Redesigning an antibody Fv against a Streptomyces inhibitor-family protein

The target is a peptidase inhibitor family I36 protein from Streptomyces sp. CB02923; the sequence shown may be one domain of it.

Target sequence: MGAGPALAAPGAYVTVGYGINACESGKLCLYKDVNHNSRATHAVMLTNRNVNSLSNYEFDNKASSYVNRSGRVVTLYKGQLHKGAEMTLDPGNRARVFPTGWDDTITSIKFH

Starting Fv, VH then VL: VH: EVQLVESGGGLVQPGGSLRLSCAASGFNIYYYRIHWVRQAPGKGLEWVASIRRSDGDTYYADSVKGRFTISADTSKNTAYLQMNSLRAEDTAVYYCARFSIQISYDGQTYKGYWGQGTLVTVSS VL: DIQMTQSPSSLSASVGDRVTITCRASQSIDYDLAWYQQKPGKAPKLLIYSASYLQSGVPSRFSGSRSGTDFTLTISSLQPEDFATYYCQQDYSQPLTFGQGTKVEIK

Structure prediction before any mutation:
């Protein structure tokens, strides 16, 4: 008989990794470097839930690329608490680079 | 292909009401912010209101607060602008639009999608 | 609310001229500035997004730049199809706001 699911299992956390395979299924993943950290292992922020401030993970203004494996539409925000400029990410989509003015500016995340 | 089609414009007397529709295709309006923008004859563009249905996040220009209500019906993939207590200065072509950034794999694509507009005339 | 002050309100130019249109934001809007072209009876058409990025299908004679809160749209060599009204728009925060517009007319 297995134990019930651990409530401490991280729905949102930072690890190190490279490539799109560093993004576990069911998560939105933000990568510190462009091209999904393809040149070297760096920080990856993973989440399956809203994040009111990426500064709580020391990942505020760090993201340069993404993979959306969450199966959900996600909005990225330049401000905390889902405020400021918005960008919408479709399920299954990814980008090797954010546009000018968006890399290193993302601060909060809302799932839909 | 993303398309937005406005309807419901017409002639109305001051103090009257009118409801505009913005039928969307090619995307689900539940998730994407829809905007209304108007342009009085011979004048510039004026932002009016926006809504994202998924969380009900709404904003209004000061010039229309308390008179206009933006809403969306996901089952019809249609946004609405209910305009009450209409004034002569509300006379304009009303556009609906989607301004959110959409990203392709190889780079950023910002897609400003606009409808064709619908004319509202407020005149005695 | 963020105010966008656009200038000039109109200008006359000849085919081949270099044309410059400016917008100033009332506060920082980062790079979150778009430029639109509008011809009579038509909806606006996106030219430039994120201050300096050309929308697909827009000719390379169009360019945008930013210096602090000042933004510039440049047409390097005006063509007959470029006679239109141009608007800037900030999309940094709600409510989104537009500049007053610049009408570019044939001399």
């Amino acid at each position: 008989m297995g134990a019930g699911p651990a409530l401490a299992a991280p729905g949102a956390y930072v690890t190190v990794g490279y490539g799109i395979n560093a993004c576990e299924s069911g998560k939105l993943c933000l990568y510190k470097d462009v091209n999904h950290n393809s040149r070297a292992t760096h920080a990856v922020m993973l989440t399956n839930r809203n994040v009111n401030s990426l500064s709580n993970y020391e990942f505020d203004n760090k993201a340069s690329s993404y993979v959306n494996r969450s199966g959900r539409v996600v909005t990225l925000y330049k401000g905390q608490l889902h405020k400021g400029a918005e960008m919408t990410l479709d399920p299954g989509n990814r980008a090797r680079v954010f546009p000018t003015g968006w890399d290193d500016t993302i601060t909060s995340i809302k799932f839909h | 292909e993303v398309q937005l089609v406005e309807s419901g414009g017409g002639l109305v007397q001051p103090g009257g009401s009118l409801r505009l529709s913005c039928a969307a295709s090619g995307f689900n309006i539940y998730y994407y912010r829809i905007h209304w923008v108007r342009q009085a004859p011979g004048k510039g563009l004026e932002w009016v209101a926006s809504i994202r249905r998924s969380d009900g996040d709404t904003y209004y220009a000061d010039s229309v607060k308390g008179r206009f209500t933006i809403s969306a019906d996901t089952s019809k993939n249609t946004a609405y602008l209910q305009m009450n207590s209409l004034r002569a200065e509300d006379t304009a072509v009303y556009y609906c639009a989607r301004f959110s950034i959409q990203i392709s794999y190889d780079g950023q694509t910002y897609k400003g999608y606009w409808g064709q507009g619908t004319l509202v005339t407020v005149s005695s | 609310d963020i105010q966008m002050t656009q200038s000039p309100s109109s200008l006359s130019a000849s085919v081949g001229d270099r044309v410059t249109i400016t917008c100033r934001a009332s506060q920082s809007i980062d790079y979150d500035l778009a430029w639109y072209q509008q011809k009579p009876g038509k909806a606006p058409k996106l030219l430039i997004y994120s201050a300096s990025y050309l929308q697909s299908g827009v000719p390379s004679r169009f360019s945008g730049s930013r210096s602090g809160t000042d933004f510039t749209l440049t047409i390097s060599s005006l063509q007959p199809e470029d006679f239109a009204t141009y608007y800037c728009q900030q999309d940094y925060s709600q409510p989104l706001t537009f500049g007053q517009g610049t009408k570019v007319e044939i001399k």

Residues are numbered sequentially along each chain as shown, not by an antibody numbering scheme. Everything here is computed, not measured: the structures are modelled, and the outcomes are in silico predictions of binding taken from a model's score for the interface.

The site on the target mixes charge with exposed hydrophobic surface. Target E86 and D90 supply negative charge, while K78, R94, R96 and K110 supply positive charge. Between them lie M87, A95, F98, P99 and W102. In the starting model, VH does most of the work. From CDR-H1, Y31 packs against target V73 and H112, Y32 packs against T88 and hydrogen-bonds to D90, and R33 forms a salt bridge with E86. From CDR-H2, R52 also pairs with E86, and D55 pairs with K110. CDR-H3 lays I101 and I103 over the hydrophobic patch and reaches R94 and R96 through Y105 and D106. VL sits at the edge, where D30 and D32 pair with K78, Y53 meets T100, and Y92 makes a backbone hydrogen bond with A85.

Each candidate below carries one or two replacements and is compared with the reference, meaning the best design so far.

1. The first candidate combines VH R33K in CDR-H1 with VH D106P in CDR-H3. In the reference, R33 forms a salt bridge with target E86 and D106 forms one with target R96. The pair is expected to hurt binding badly, so the reference stands. The model does not place either new side chain reliably, so its contacts cannot be read. Lysine keeps the positive charge at 33, whereas proline cannot pair with R96, which may be part of the cause; the two effects are not separated.

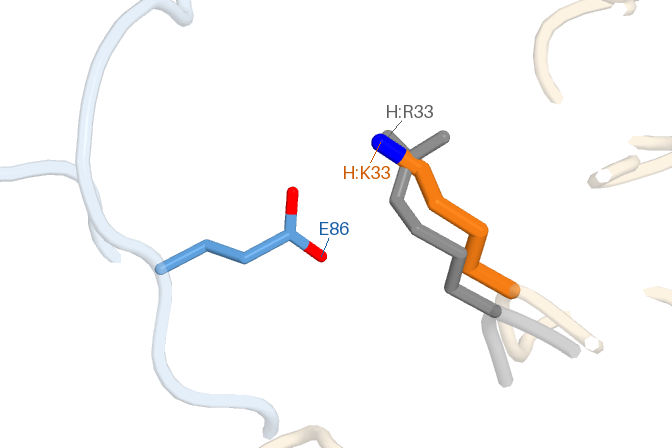
Close-up of VH R33K near target E86, with the old side chain in gray, the new one in orange and the target's residues in blue. These views use one predicted model apiece and draw its polar contacts as dashes; the text follows the consensus of the predictions, so the two can differ.

2. Next come VH Y32F and VH Y105N. Y32 packs against target T88 and hydrogen-bonds to D90; Y105 packs against R94 and R96 and shares a backbone hydrogen bond with R96. Predicted affinity is much lower, and the reference is kept. Neither new residue has a dependable modelled position. Phenylalanine lacks the hydroxyl of Y32 and asparagine lacks the aromatic ring of Y105, so either loss could plausibly contribute.

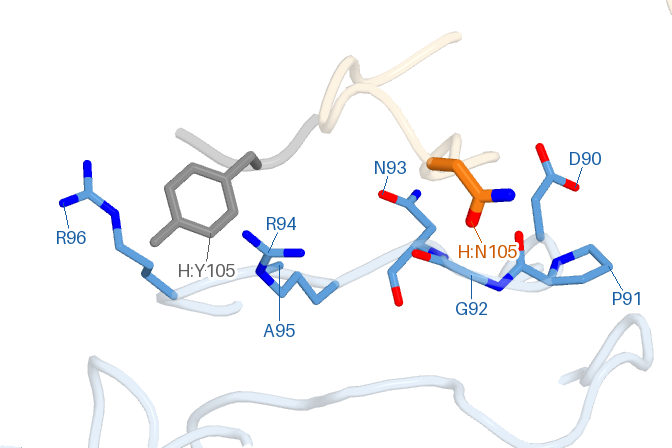
Close-up of VH Y105N, laid onto the earlier design's pose, with target residues D90 to R96.

3. This candidate pairs VH S104N with VH D106E, both in CDR-H3. S104 only grazes target R94 and A95, while D106 forms a salt bridge with R96. The candidate comes out far ahead in the prediction and becomes the new reference. N104 still makes only marginal contact. E106 keeps the salt bridge and also packs against R96, and the neighboring Y105 now reaches target H36. Glutamate's longer side chain probably helps it cover R96 while keeping its charge, though S104N cannot be excluded as a contributor.

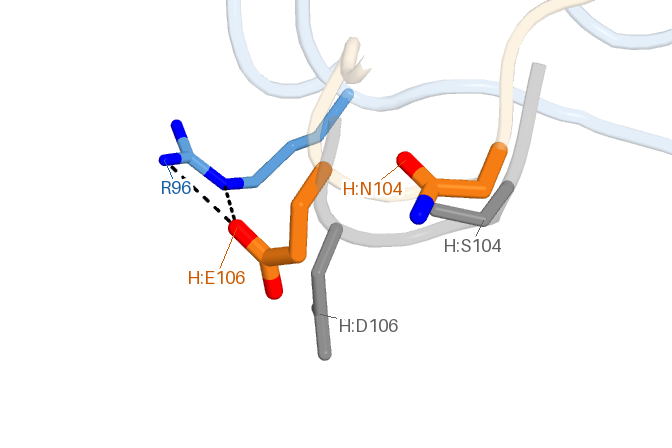
Close-up of VH D106E and S104N beside target R96.

4. VH R33S and VH Y105E are tried together. R33 pairs with target E86; Y105 now packs against H36, R94, A95 and R96, with its backbone bonded to R96. The result is predicted to be strongly deleterious, and the reference is unchanged. E105 does gain salt bridges with R94 and R96, but it gives up H36 and A95, and S33 makes no steady contact. The new charge pairs apparently do not make up for losing both the arginine and the aromatic ring, although the share of each is unknown.

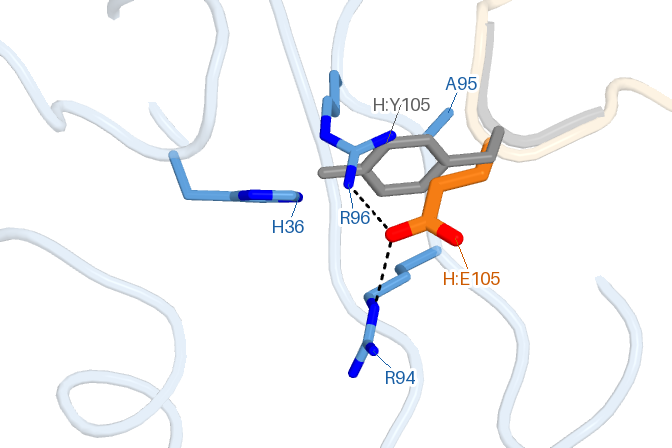
Close-up of VH Y105E with target residues H36, R94, A95 and R96.

5. Here VH I101V is joined by VL L96Y in CDR-L3. I101 packs against target M87 and W102 and makes backbone hydrogen bonds with E86 and T88; L96 has no steady contact. The candidate is expected to be a stronger binder, by a plain margin, and is carried forward as the reference. V101 keeps every contact listed for isoleucine. Y96 lightly meets G84, A85 and E86, while VL D32 no longer packs against A85. The contacts do not show which replacement matters, or why.

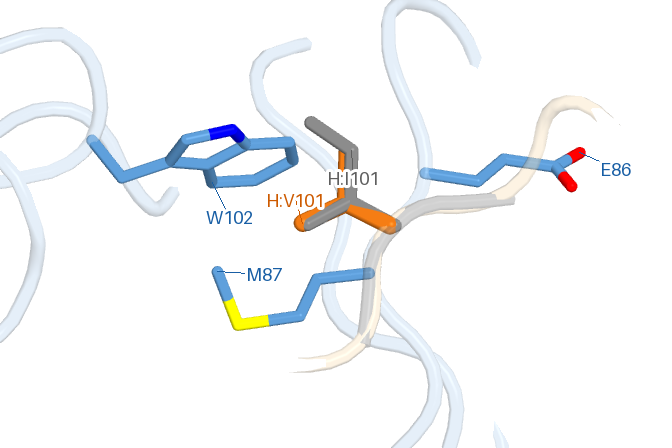
Close-up of VH I101V with target residues E86, M87 and W102.

6. VH N28S, in CDR-H1, accompanies VH E106D. N28 has no steady target contact; E106 packs against target R96 and pairs with it. The candidate is expected to be a weaker binder, and the reference remains. S28 is equally idle. D106 keeps the salt bridge but not the packing, while VH T109 gains contact with P99. The shorter acid is the likelier source of the loss, since position 28 touches nothing before or after.

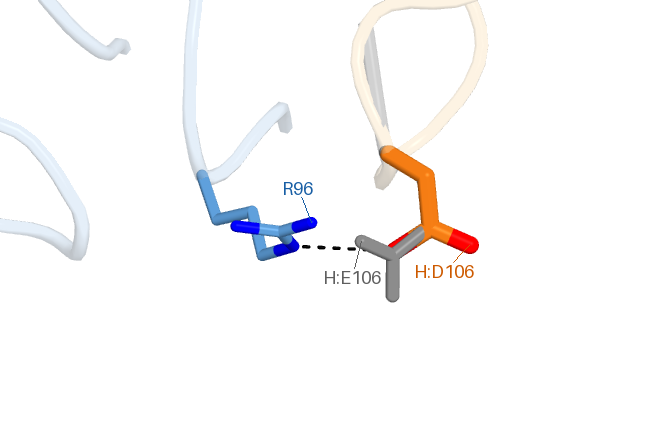
Close-up of VH E106D beside target R96.

7. The replacements are VH Y105N and, in CDR-L2, VL S50F. Y105 covers target H36, R94, A95 and R96; S50 only brushes K78, G101 and W102. Predicted affinity is lower, so the reference stays. F50 does find hydrophobic partners in P99 and W102, and N105 hydrogen-bonds to N93 and to the backbone of R94. Yet Y105's packing is gone, and so are E106's contacts with R96. The small polar asparagine probably cannot replace tyrosine's aromatic surface.

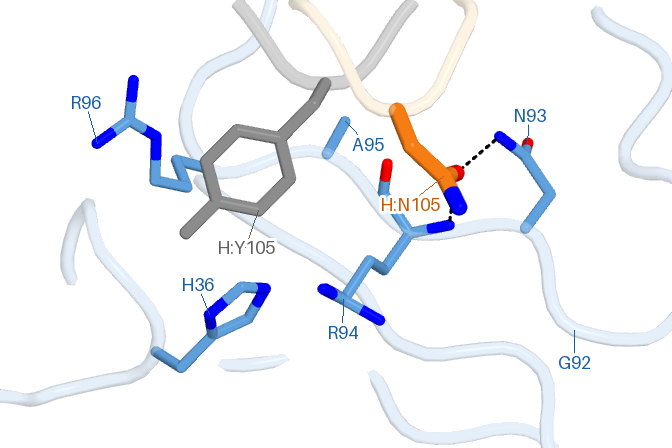
Close-up of VH Y105N with target residues H36, G92, N93, R94, A95 and R96.

8. VH Y31F and VH D55E change CDR-H1 and CDR-H2. Y31 packs against target V73 and H112, and D55 forms a salt bridge with K110. Together they are expected to hurt, and the reference is not replaced. F31 keeps the same packing. E55 loses K110, turning instead to a hydrogen bond with Y77 and packing on H112, while R52 gains hydrogen bonds to T75 and H112. The missing salt bridge is a reasonable suspect, but the loss of Y31's hydroxyl is not ruled out.

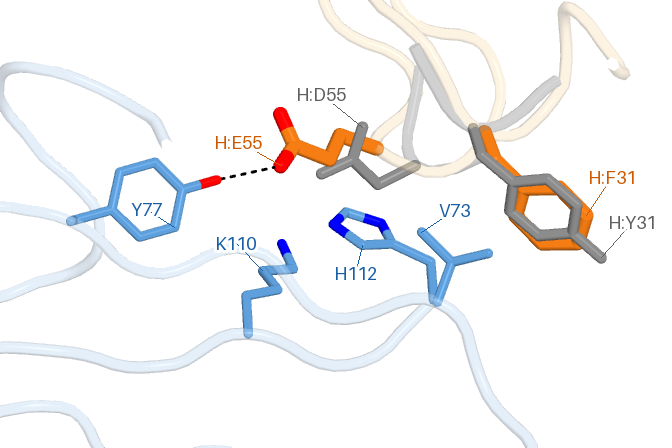
Close-up of VH D55E and Y31F with target residues V73, Y77, K110 and H112.

9. VH Y32H is combined with VH E106D. Y32 packs against target T88 and hydrogen-bonds to D90; E106 packs against and pairs with R96. The candidate falls far behind in the prediction, leaving the reference in place. H32 still packs against T88 but loses D90, and D106 keeps only its salt bridge. Histidine's smaller ring, without tyrosine's hydroxyl, seems a poor stand-in, with the shorter acid possibly adding to the damage.

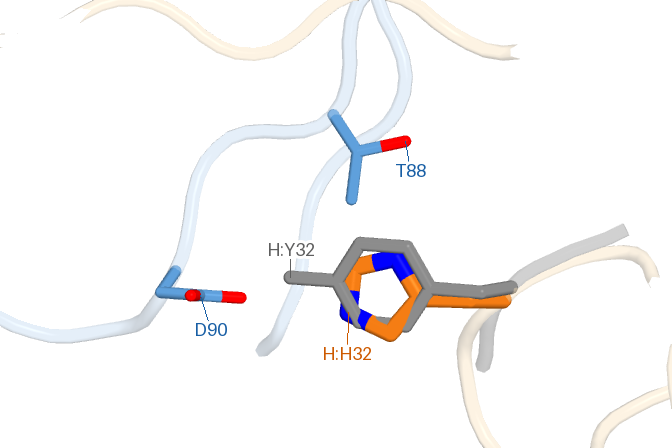
Close-up of VH Y32H with target residues T88 and D90.

10. VH R52W and VH Y105T come next. R52 forms a salt bridge with target E86, hydrogen-bonds to Y77 and packs against H112, despite lying close to the like charge of K110. Y105 packs across H36, R94, A95 and R96. The pair is predicted to be highly deleterious; the reference holds. No reliable placement emerges for W52 or T105. Tryptophan cannot supply arginine's charge, and threonine has no aromatic ring, so both changes remove something the reference uses.

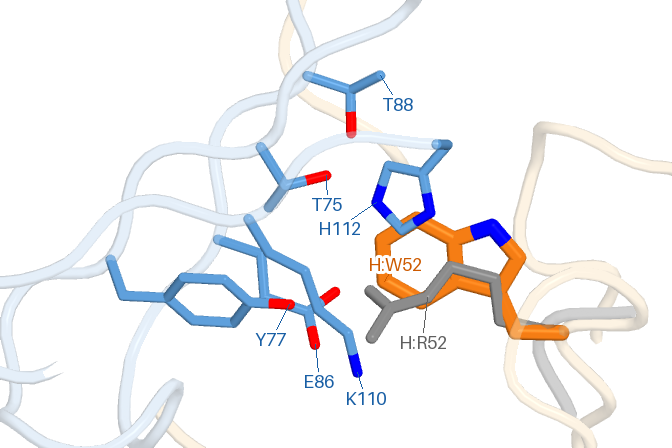
Close-up of VH R52W with target residues T75, Y77, E86, T88, K110 and H112.

11. VH V101I restores the starting residue at that position, alongside VH E106D. V101 packs against target M87 and W102 and has backbone bonds with E86 and T88; E106 packs against and pairs with R96. The candidate is expected to be a much weaker binder, and the reference is retained. I101 loses W102 and the E86 bond, D106 barely meets R96, and Y105 loses H36, A95 and its backbone bond. VH I103 gains backbone hydrogen bonds to Y66 and N93. The weakened charge pairing at R96 may matter, but the combined shift in CDR-H3 prevents a clean assignment.

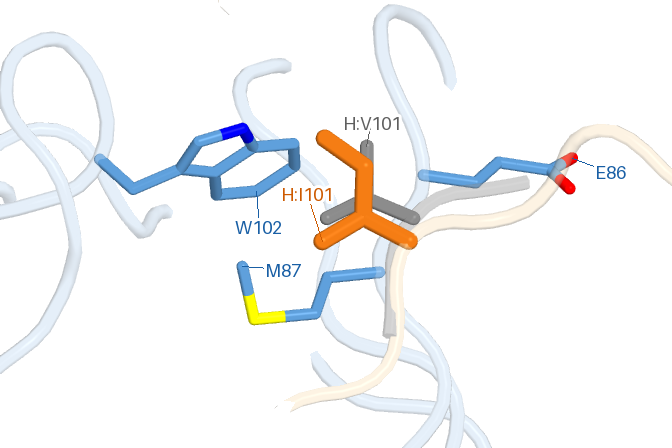
Close-up of VH V101I with target residues E86, M87 and W102.

12. Both replacements fall in CDR-H2: VH R52F and VH S54Q. R52 contacts target E86, Y77 and H112 as before, and S54 hydrogen-bonds to and packs against H112. Predicted affinity drops sharply, so the reference goes on unchanged. Q54 preserves both of serine's contacts. F52 keeps only H112, losing the salt bridge and the Y77 hydrogen bond. An uncharged ring beside E86 is the most plausible weakness.

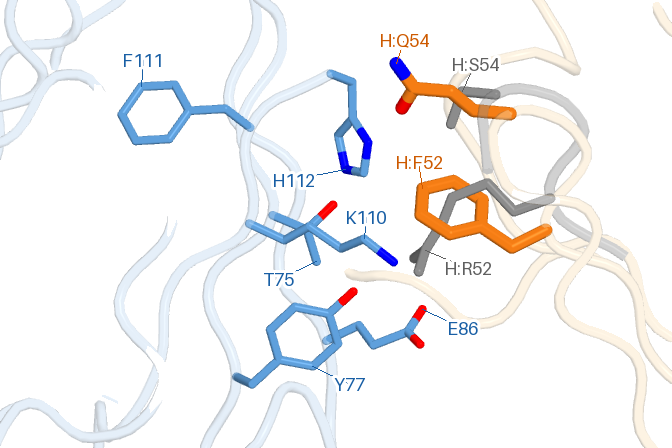
Close-up of VH R52F and S54Q with target residues T75, Y77, E86, K110, F111 and H112.

13. VH Q102G and VH T109Y alter two parts of CDR-H3. Q102 hydrogen-bonds to target D90, while T109 lightly touches P99. This candidate is predicted to be far worse than the reference, which remains. Y109 gains packing on M87, F98 and P99 and a hydrogen bond to the backbone of V97, but I103 loses those same three packing partners. G102 has no side chain to reach D90. The bulky tyrosine probably displaces useful contact instead of adding to it.

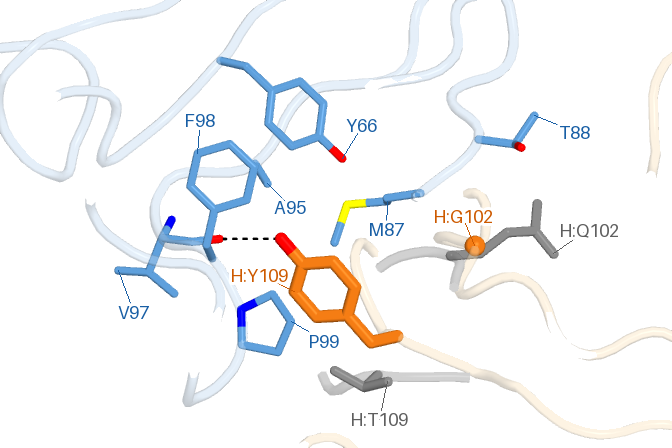
Close-up of VH T109Y and Q102G with target residues Y66, M87, T88, A95, V97, F98 and P99.

14. VH Q102Y is paired with VL Y96H. Q102 hydrogen-bonds to target D90; Y96 lightly meets G84, A85 and E86. The change is expected to hurt severely, and the reference is kept. Y102 only grazes T88, and H96 has no steady contact. V101 loses its backbone bond with E86, I103 loses A95 and Y105 loses H36. The larger aromatic side chain at 102 may disturb the loop, though Y96H could also contribute.

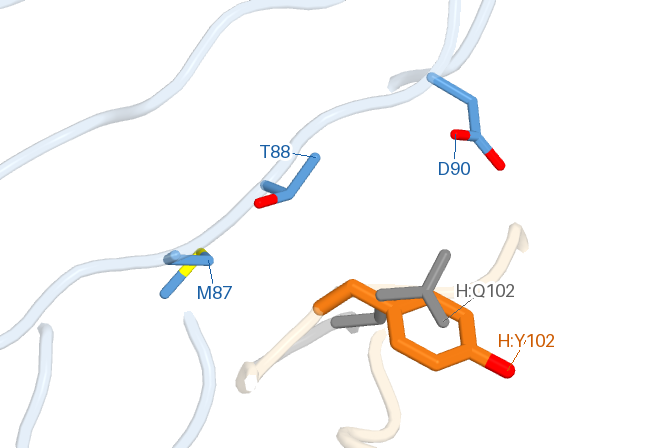
Close-up of VH Q102Y with target residues M87, T88 and D90.

15. VH Y32K is joined by VH E106D. Y32 packs against target T88 and hydrogen-bonds to D90; E106 packs against and pairs with R96. The candidate comes out far behind, and the reference is untouched. K32 still packs against T88 and even forms a salt bridge with D90, while D106 keeps its pairing with R96. V101 loses its backbone bond with E86. Charge alone evidently does not substitute for tyrosine in the model, but the listed contacts do not fully explain so large a drop.

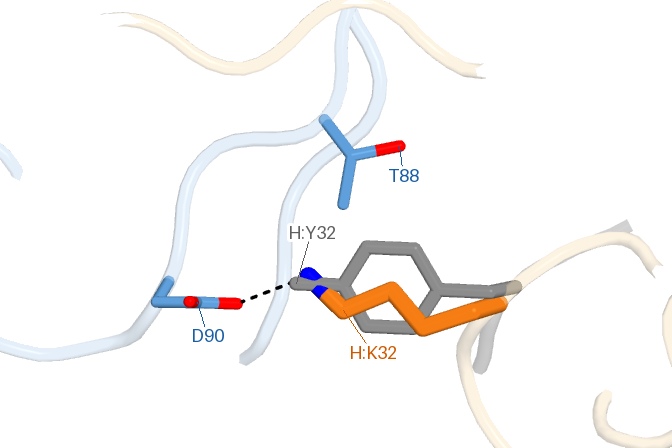
Close-up of VH Y32K with target residues T88 and D90.

16. VH Y32S and VH Y105I replace two tyrosines at once. Y32 meets target T88 and D90; Y105 packs against H36, R94, A95 and R96. Predicted affinity is much lower, and the reference continues. Neither replacement is placed dependably. Serine keeps a hydroxyl and isoleucine keeps hydrophobic character, but neither has an aromatic ring, a loss that likely counts at one or both positions.

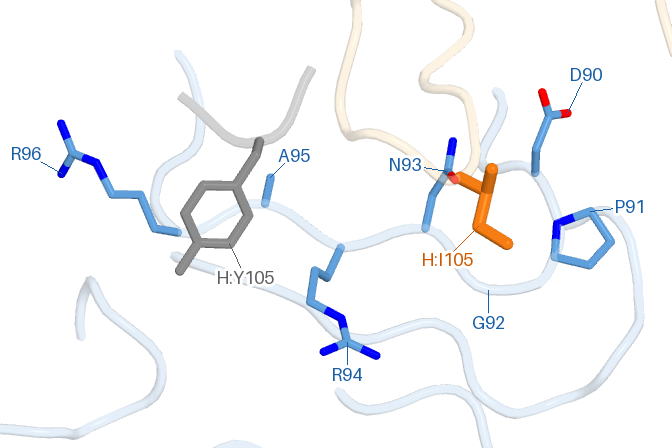
Close-up of VH Y105I, laid onto the earlier design's pose, with target residues D90 to R96.

17. The last candidate changes CDR-L3 through VL D91Q and VL Y92F. D91 makes a backbone hydrogen bond with target A85, and Y92 makes them with G84 and A85. The pair is predicted to be strongly deleterious, so the reference is not displaced. Q91 barely touches A85, and F92 keeps only the A85 bond. In VH, V101 loses E86, and Y105 loses H36 and A95. Because the lost VL contacts run through the backbone, side-chain chemistry does not readily explain the result.

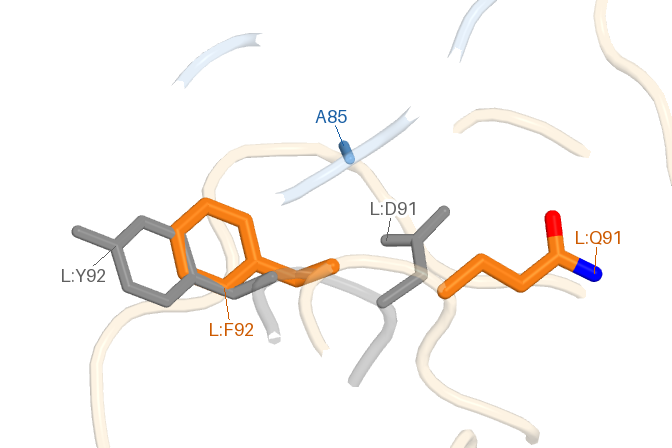
Close-up of VL Y92F and D91Q with target residue A85.

The overall best is therefore the candidate from paragraph 5. It differs from the start by VH I101V, S104N and D106E and VL L96Y, and it is predicted to bind far better than the start.

Final Fv, VH then VL: VH: EVQLVESGGGLVQPGGSLRLSCAASGFNIYYYRIHWVRQAPGKGLEWVASIRRSDGDTYYADSVKGRFTISADTSKNTAYLQMNSLRAEDTAVYYCARFSVQINYEGQTYKGYWGQGTLVTVSS VL: DIQMTQSPSSLSASVGDRVTITCRASQSIDYDLAWYQQKPGKAPKLLIYSASYLQSGVPSRFSGSRSGTDFTLTISSLQPEDFATYYCQQDYSQPYTFGQGTKVEIK

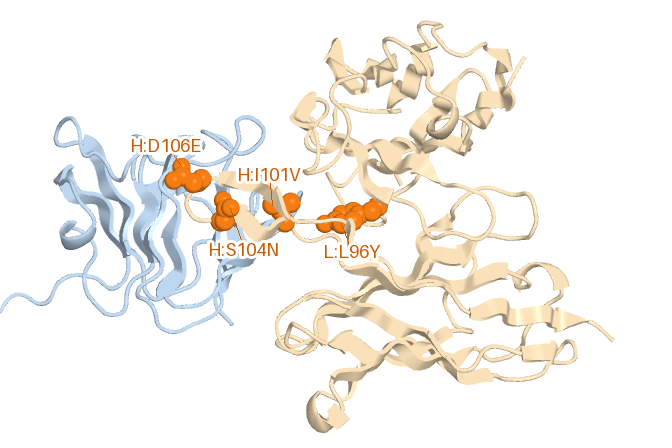
The whole final complex, with the target in pale blue, the binder in pale orange and the side chains that differ from the start as orange spheres.

For this target, the predictions favor a VH-led interface that matches charge around an aromatic and hydrophobic core. Near target E86, they favor arginine at VH 52: both uncharged aromatic replacements fall far behind. Arginine at VH 33 also looks valuable, though lysine and serine were tried there only with other changes. Opposite R96, an acid at VH 106 suits the charge, and glutamate appears better than aspartate because it adds packing; every return to aspartate fares worse, but always with a second replacement.

Tyrosine is favored at VH 32, where phenylalanine, histidine, lysine and serine all accompany losses, and at VH 105, where asparagine, glutamate, threonine and isoleucine do the same. An aromatic ring with a hydroxyl is the feature those replacements lack, and new polar or charged contacts do not rescue them. At VH 102, glutamine's reach to D90 seems preferable to glycine or a bulky tyrosine. At VH 55, aspartate's pairing with K110 looks worth keeping.

The hydrophobic patch favors modest aliphatic side chains: valine at VH 101, with isoleucine at VH 103 left room to pack against Y66, M87, A95, F98 and P99. In VL, the backbone contacts of D91 and Y92 with G84 and A85 merit protection, while tyrosine at 96 is a tentative preference. Above all, the predictions advise against trading an established charge pair or tyrosine contact for a new contact nearby, because gains of that kind repeatedly fail to compensate.